Student: A lysine on a target loop, ringed by the antibody's acidic side chains, marks this site on an ANTAR domain protein from Actinomycetes.

The target sequence is: MDENRRLREENHQLKEGMQTRARIDRAMGMVVVLGGVTPDHAWDLLREVSMNTHTKLRIVAEALVAWPAGGALPDDVGHALGIALAAHTSAR

The starting antibody Fv is: VH: QVQLVQSGAEVKKPGASVKVSCKASGYTSIYYIMNWVRQAPGQGLEWMGEITFFAGNTYYDEKFQGRVTMTRDTSISTAYMELSRLRSDDTAVYYCARSLIGDGLAMDYWGQGTTVTVSS VL: DIQMTQSPSFLSASVGDRVTITCRASQSIRKNLAWYQQKPEKAPKRLIYKASTLASGVPSRFSGSGSGTEFTLTISSLQPEDFATYYCQQTYSDPETFGQGTKLEIK

In silico complex, binder last:
């Protein structure tokens, strides 16, 4: 009984962790395309956006992933991303 | 003006579940986070978790993991919190509270609170 | 988890006094700190966000300062309507956490 509940809770936590990572990875992919940068640079840019908007990285990533379906990106995220991308000019 | 209106008070027995609703009106953008915060009688505020209204993704405080489910319905601007396997120390006022990315995730509007009483 | 510790837990003051409440985080939360006021039987009300930004409609006698691990809420001249419980909150990391509260009473 208690062991069965514990296993279900562990399985749920693992699924949540995998889904969160997948959303961050998708957000990194968007930044790679938008900025013409490497995945490592995209990670650094996402962290920079998170710090500059005072917003947990997970939530920044979710806003970016939702952007193509929902239209406008939140103003603070869009502004911070634009600044970060300008500082990391792409190689031609 | 944004208003968050919560469902009414609930009296439950130990082992039951409760589902509290929180309807947002006055501003219809989906780009916010709905937090759930509870307050036991005479105690401080306790964050339970959040749902991104625009994406429907959740994060729960570990102490509620496995007992709490947060959902939302964008078509009626309503968020829900369900707490299962209730026990007497779940007796509290449950608040929904909205936060915005631009405000550093601080909670700008709060619902009026929903009293949940767990007793035999 | 980030622990938020407020001091004092209780404070007695007179109308017109300058009041300072402090909030300490167990690790750096940068400026991801909010202050709330709660009156009995009411929902909390946001006073300050991002450590020092005054929320719309909040009187200018309220101010916030600090970053990293040490934060203060100051009421420059206490008014009768300011008697309430005050909470700080960090939004820097999951889970978000509140301080234990500071009850401000009239002397």
């Amino acid at each position: 009984m208690d062991e069965n509940r514990r296993l279900r809770e562990e399985n749920h936590q693992l699924k949540e962790g995998m889904q969160t990572r997948a959303r961050i990875d998708r957000a990194m992919g968007m930044v790679v395309v938008l900025g013409g940068v490497t995945p490592d640079h995209a990670w650094d840019l996402l962290r920079e956006v998170s710090m500059n908007t005072h917003t947990k990285l997970r939530i920044v990533a979710e806003a970016l992933v939702a952007w193509p379906a929902g239209g406008a990106l939140p103003d603070d995220v869009g502004h911070a991303l634009g600044i970060a991308l300008a500082a990391h000019t792409s190689a031609r | 003006q944004v208003q968050l209106v919560q469902s009414g008070a609930e009296v439950k027995k130990p082992g039951a579940s409760v589902k509290v609703s929180c309807k947002a009106s006055g501003y219809t953008s989906i780009y916010y986070i709905m937090n759930w915060v509870r307050q036991a009688p005479g105690q401080g505020l306790e964050w339970m978790g959040e749902i991104t209204f625009f994406a429907g993704n959740t994060y729960y405080d570990e102490k509620f993991q496995g007992r709490v489910t947060m959902t939302r319905d964008t078509s009626i601007s309503t968020a829900y919190m369900e707490l299962s396997r209730l026990r007497s120390d779940d007796t509290a006022v449950y608040y929904c509270a909205r936060s915005l990315i631009g405000d550093g995730l601080a909670m700008d509007y709060w619902g009026q609170g929903t009293t949940v009483t767990v007793s035999s | 988890d980030i622990q938020m510790t407020q001091s004092p837990s209780f404070l007695s003051a007179s109308v017109g006094d300058r009041v300072t409440i402090t909030c300490r985080a167990s690790q750096s939360i940068r400026k991801n700190l909010a202050w709330y006021q709660q009156k009995p039987e009411k929902a909390p009300k946001r006073l300050i966000y991002k450590a020092s930004t005054l929320a719309s409609g909040v009187p200018s006698r309220f101010s916030g300062s600090g970053s990293g691990t040490e934060f203060t809420l100051t009421i420059s001249s206490l008014q009768p309507e300011d008697f309430a419980t005050y909470y700080c909150q960090q939004t820097y990391s999951d889970p978000e956490t509140f301080g234990q509260g500071t009850k401000l009473e009239i002397k």

How do they meet?

Tutor: Numbering sequentially along each chain, that lysine is target Lys56. It forms salt bridges with heavy-chain Glu50 and light-chain Asp94 and Glu96, while the heavy-chain CDR loops cover nonpolar target residues, including Ile59, Ala63, Ala66 and Pro74. Every structure and binding outcome here is a computed estimate, presumably reasonable but never measured.

Student: Does heavy-chain Ile101→Val with light-chain Lys50→Arg make this binder stickier?

Tutor: Yes, it is predicted to be stickier, and it becomes the parent sequence for further edits. In CDR-H3, the shorter valine keeps target Ile59 and Pro74 but gives up Thr55 and Val77, and heavy-chain Gly102 takes over the backbone hydrogen bond to Thr55. The CDR-L2 arginine rests on target His54, as the lysine does. These contacts don't readily explain the gain.

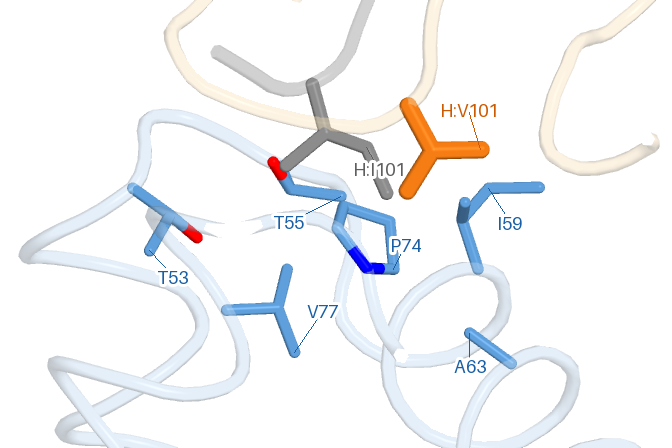
Heavy-chain Ile101→Val, old side chain gray and new orange, with target residues including Thr55, Ile59 and Pro74 in blue. Each close-up shows one of several predicted models, with close polar atoms joined by dashes; the text goes by what most predictions agree on, which may be fewer bonds.

Student: Do heavy-chain Tyr31→Trp, Val101→Ile and Asp103→Ser undermine what the parent sequence does well?

Tutor: No, they are predicted to build on it, and all three carry forward. In CDR-H1, tyrosine touches target Ala63, Ala72 and Pro74. The broader tryptophan also reaches Ala66, Trp67, Gly70 and Leu73, and hydrogen-bonds to the Ala72 backbone. In CDR-H3, serine replaces a like-charge encounter with target Asp76 by a hydrogen bond, while isoleucine keeps valine's partners. Wider packing and less repulsion plausibly help, though neither is isolated.

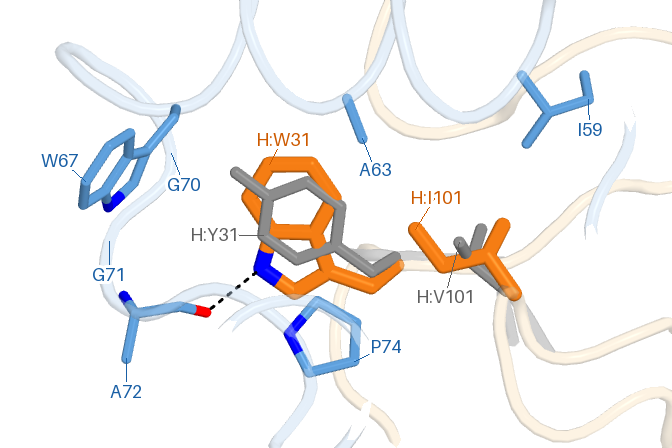
Heavy-chain Tyr31→Trp and Val101→Ile, with target Ile59, Trp67, Ala72 and Pro74.

Student: We are deciding what to keep, so should the candidate with heavy-chain Ser103→Asp and light-chain Arg30→Tyr bind worse?

Tutor: Yes, it is expected to bind worse than the parent sequence. Aspartate loses serine's hydrogen bonds to target Thr53 and Asp76, perhaps because the carboxylates repel. The CDR-L1 tyrosine keeps arginine's contact with target Met51, but may share the blame.

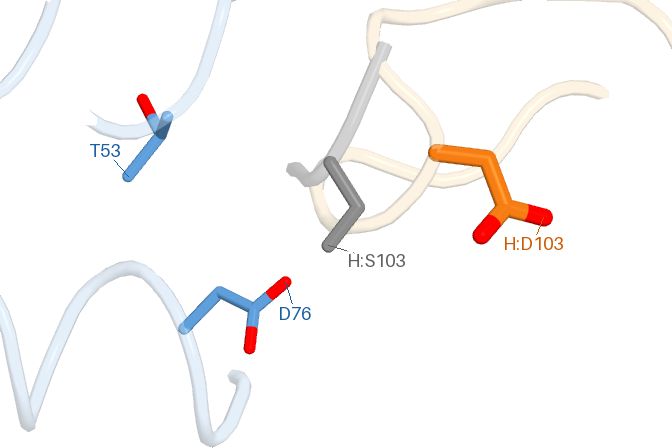
Heavy-chain Ser103→Asp, with target Thr53 and Asp76.

Student: What is the expected outcome of heavy-chain Phe54→Arg with Thr58→Asp?

Tutor: Binding is likely much impaired. In CDR-H2, phenylalanine lies against target Glu62, Ala63 and Ala66, whereas arginine touches only Gly70, and heavy-chain Trp31 loses its hydrogen bond. That helical surface probably suits a nonpolar ring better than a flexible charge. Heavy-chain position 58 stays peripheral.

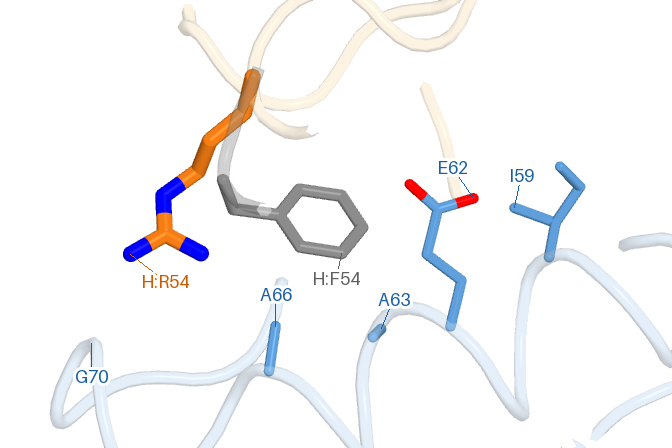
Heavy-chain Phe54→Arg, with target Glu62, Ala63, Ala66 and Gly70.

Student: How would heavy-chain Trp31→Val and Gly102→Arg change the interaction?

Tutor: They would weaken it greatly, by prediction. No reliable binding arrangement emerges, so the new contacts are unknown. Valine may be too small for tryptophan's patch, and arginine may crowd the spot where glycine's backbone bonds to target Thr55.

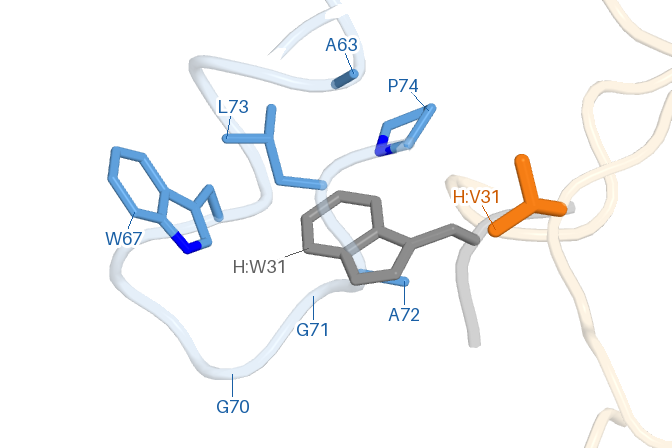
Heavy-chain Trp31→Val, with target Ala63, Trp67 and Pro74.

Student: Do heavy-chain Phe54→His and Tyr59→Asp make the binder stickier?

Tutor: No, it is modelled as far less sticky. The smaller, more polar histidine only grazes the helix that phenylalanine covers. Aspartate, also in CDR-H2, trades tyrosine's packing against target Glu16 and Arg58 for a salt bridge to Arg58, which apparently cannot repay the losses.

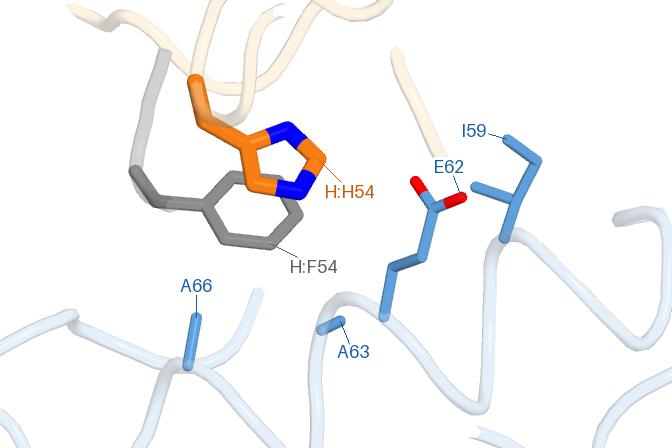
Heavy-chain Phe54→His, with target Glu62, Ala63 and Ala66.

Student: Do heavy-chain Asn57→Gly and Gly102→Ser, with light-chain Arg30→Tyr, undermine the parent sequence?

Tutor: Yes, they undermine predicted binding. In CDR-H2, glycine surrenders asparagine's hydrogen bond to target Arg23 and most of its contact with Arg23 and Glu62. Serine loses the backbone bond to target Thr55, while tyrosine stays on Met51. Either lost bond could matter.

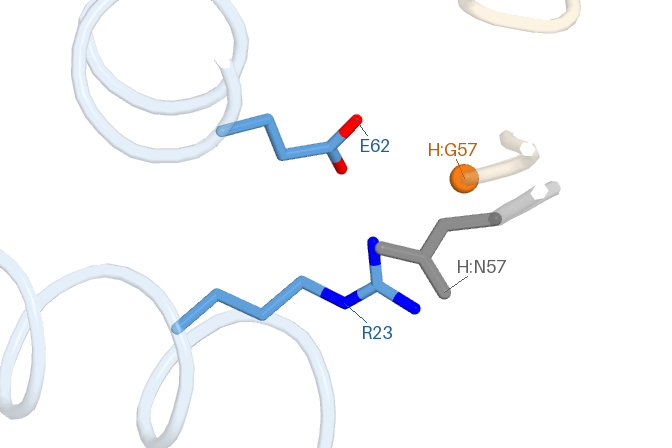
Heavy-chain Asn57→Gly, with target Arg23 and Glu62.

Student: Should the candidate with heavy-chain Trp31→Lys and Tyr59→Arg bind worse than the parent sequence?

Tutor: Yes, far worse in the prediction, which cannot place the antibody with any assurance. Both edits exchange an aromatic ring for a flexible positive side chain. Presumably lysine covers the patch around target Pro74 poorly, and arginine may be repelled by target Arg58.

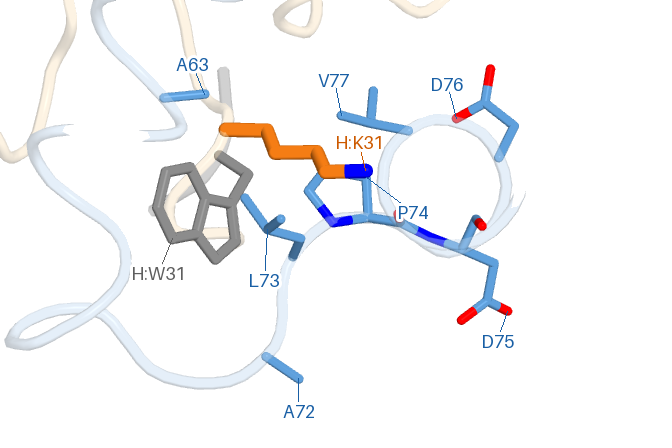
Heavy-chain Trp31→Lys overlaid on the parent sequence's pose, with target Ala63, Ala72 and Pro74.

Student: Give me the expected outcome of heavy-chain Ile30→Asn with Ile101→Val.

Tutor: Predicted binding improves, and this candidate becomes the parent sequence. The CDR-H1 isoleucine only brushes target Gly70, and asparagine finds no lasting partner. Valine retains target Ile59 and Pro74, while heavy-chain Trp31 slips off Gly70. The contacts leave this improvement unexplained.

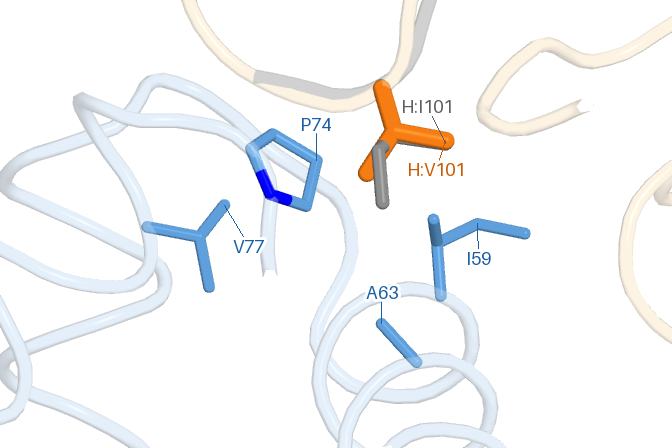
Heavy-chain Ile101→Val, with target Ile59, Pro74 and Val77.

Student: How would heavy-chain Ser103→Asp with light-chain Asp94→Gly change the interaction?

Tutor: It is predicted to weaken sharply. Serine's bonds to target Thr53 and Asp76 disappear again, and glycine in CDR-L3 removes the salt bridges to target Lys56 and Arg58. The likely trouble is adding negative charge beside an acid while withdrawing it from a basic patch.

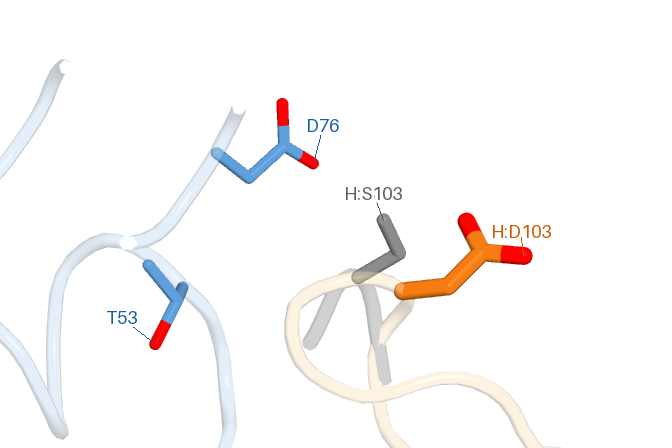
Heavy-chain Ser103→Asp, shown with target Thr53 and Asp76.

Student: Does heavy-chain Asn57→Tyr with light-chain Arg30→Leu make the binder stickier?

Tutor: No, it is computed to be less sticky. Tyrosine keeps asparagine's contact with target Arg23 and Glu62, but leucine, shorter than arginine, scarcely reaches Met51. Heavy-chain Val101 also leaves target Ile59, so the cost may be partly indirect.

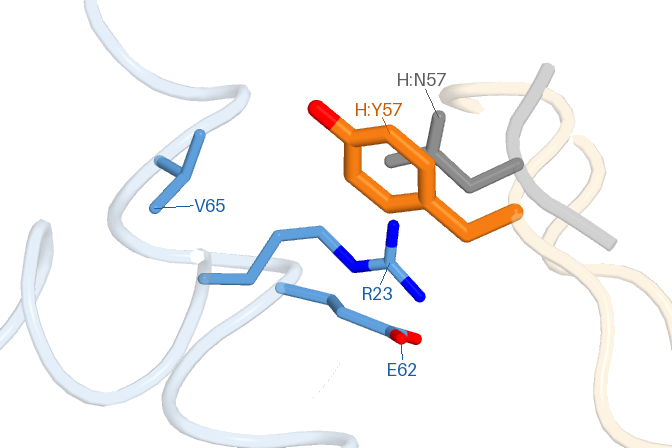
Heavy-chain Asn57→Tyr, with target Arg23, Glu62 and Val65.

Student: Does heavy-chain Phe54→Tyr, with light-chain Tyr92→Phe and Glu96→Arg, undermine the parent sequence?

Tutor: Yes, severely in the prediction, and the antibody sits differently. The new tyrosine has no stable target contact. In CDR-L3, phenylalanine meets target Trp43 and Arg47 instead of skimming Lys56, and arginine loses glutamate's salt bridge to Lys56. Charge reversal could drive the shift, but these edits cannot be separated.

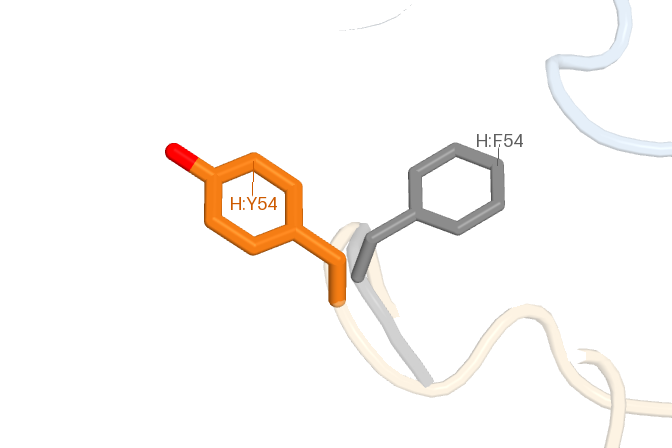
Heavy-chain Phe54→Tyr, with the parent sequence overlaid on the candidate's pose and no target residue near enough to draw.

Student: Should the candidate with heavy-chain Trp31→Phe and Thr58→Gln bind worse?

Tutor: Yes, it is expected to fall below the parent sequence. Phenylalanine touches target Ala63, Gly71, Ala72 and Pro74, but misses Ala66 and Leu73. It also lacks a ring NH for the Ala72 backbone bond, so being aromatic seems insufficient. Glutamine, like threonine, hardly meets the target.

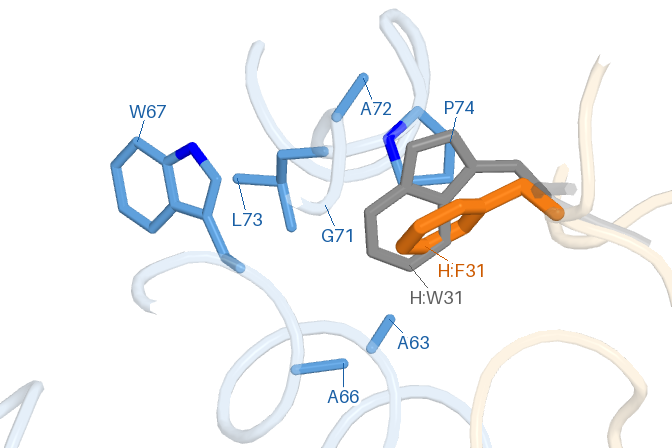
Heavy-chain Trp31→Phe, with target Ala63, Ala66, Ala72 and Leu73.

Student: What outcome is expected from heavy-chain Phe54→Leu with light-chain Arg30→Lys and Glu96→Asp?

Tutor: Binding is likely impaired. Lysine preserves the contact with target Met51, and aspartate the salt bridge to Lys56, but leucine fails to settle on phenylalanine's helical patch. That suggests shape matters there as well as hydrophobicity, although the light-chain edits may contribute.

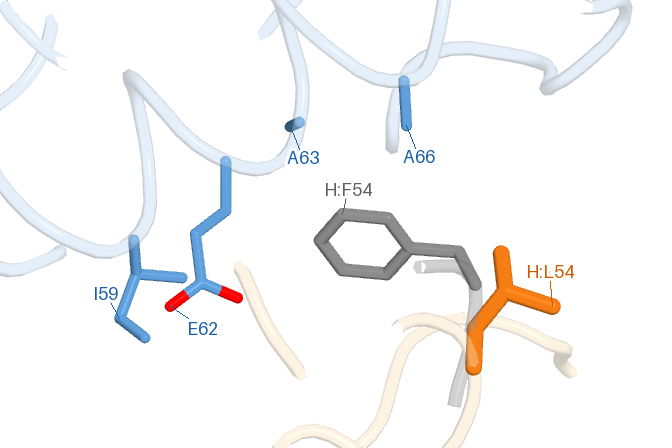
Heavy-chain Phe54→Leu, with target Glu62, Ala63 and Ala66.

Student: How would heavy-chain Trp31→Tyr and Phe54→Thr, with light-chain Asn32→Tyr, change the interaction?

Tutor: They are predicted to weaken it greatly, leaving no trustworthy placement. Shrinking both side chains that cover target Ala63 and Ala66 is a plausible cause. The CDR-L1 asparagine only skirts target His54, and its replacement's role is unclear.

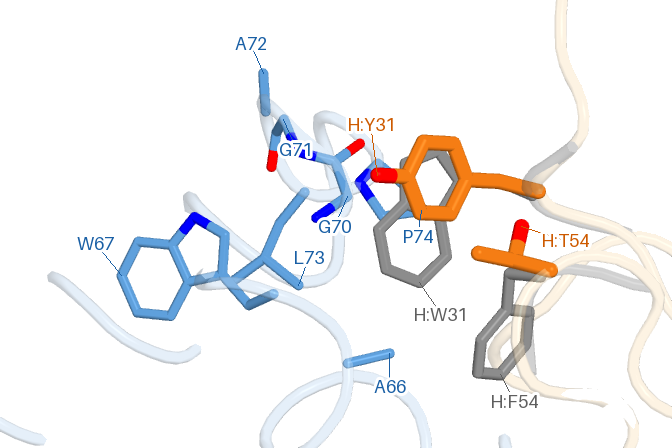
Heavy-chain Trp31→Tyr and Phe54→Thr overlaid on the parent sequence's pose, with target Ala66, Trp67 and Pro74.

Student: Do light-chain Arg30→Tyr and Thr91→Ala make the binder stickier?

Tutor: No, it is predicted to be less sticky. Locally little changes: tyrosine still meets target Met51, and the CDR-L3 alanine, like threonine, just grazes Lys56. However, heavy-chain Val101 loses target Ile59, and heavy-chain Ser103 loses backbone bonds to target Thr53 and Asp76, suggesting an indirect effect on CDR-H3.

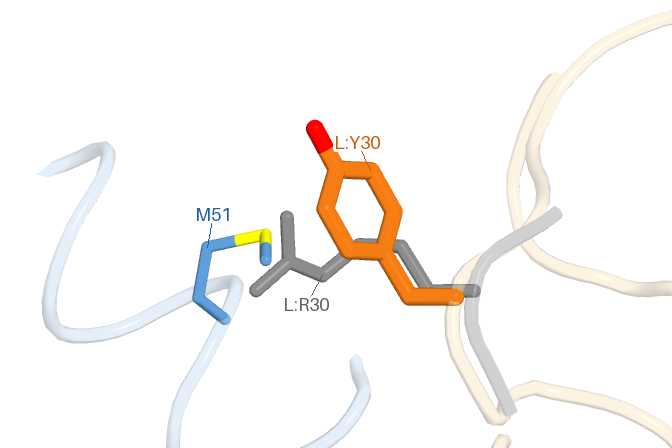
Light-chain Arg30→Tyr, with target Met51.

Student: Which candidate is best overall?

Tutor: The one that differs from the start by heavy-chain Ile30→Asn, Tyr31→Trp, Ile101→Val and Asp103→Ser, plus light-chain Lys50→Arg. Its predicted binding is far better than the starting design's, with moderate confidence in the interface.

Its sequence is: VH: QVQLVQSGAEVKKPGASVKVSCKASGYTSNWYIMNWVRQAPGQGLEWMGEITFFAGNTYYDEKFQGRVTMTRDTSISTAYMELSRLRSDDTAVYYCARSLVGSGLAMDYWGQGTTVTVSS VL: DIQMTQSPSFLSASVGDRVTITCRASQSIRKNLAWYQQKPEKAPKRLIYRASTLASGVPSRFSGSGSGTEFTLTISSLQPEDFATYYCQQTYSDPETFGQGTKLEIK

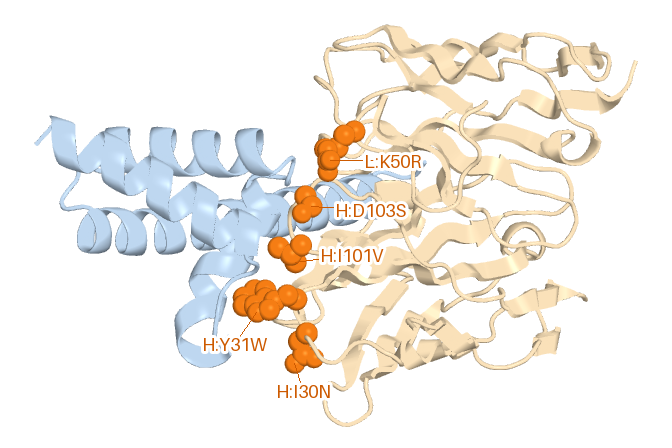
The whole complex, target pale blue and binder pale orange, with side chains that differ from the start as orange spheres.

Student: What does this target want from a binder?

Tutor: Since the edits come in groups, each preference is an inference. The predictions favor heavy-chain Trp31 and Phe54 over target Ala63 and Ala66, with the tryptophan also bonding to the Ala72 backbone. Heavy-chain position 101 suits a branched nonpolar residue against target Ile59 and Pro74, and both valine and isoleucine appear in improved candidates. The small heavy-chain Gly102 and Ser103 supply hydrogen bonds to target Thr55, Thr53 and Asp76.

They also favor keeping heavy-chain Glu50 and light-chain Asp94 and Glu96 around the basic patch of target Lys56 and Arg58, supported by heavy-chain Asn57 and Tyr59 and light-chain Arg30. They disfavor replacing either central aromatic residue, placing an acid beside target Asp76, and removing or reversing the negative charges around target Lys56.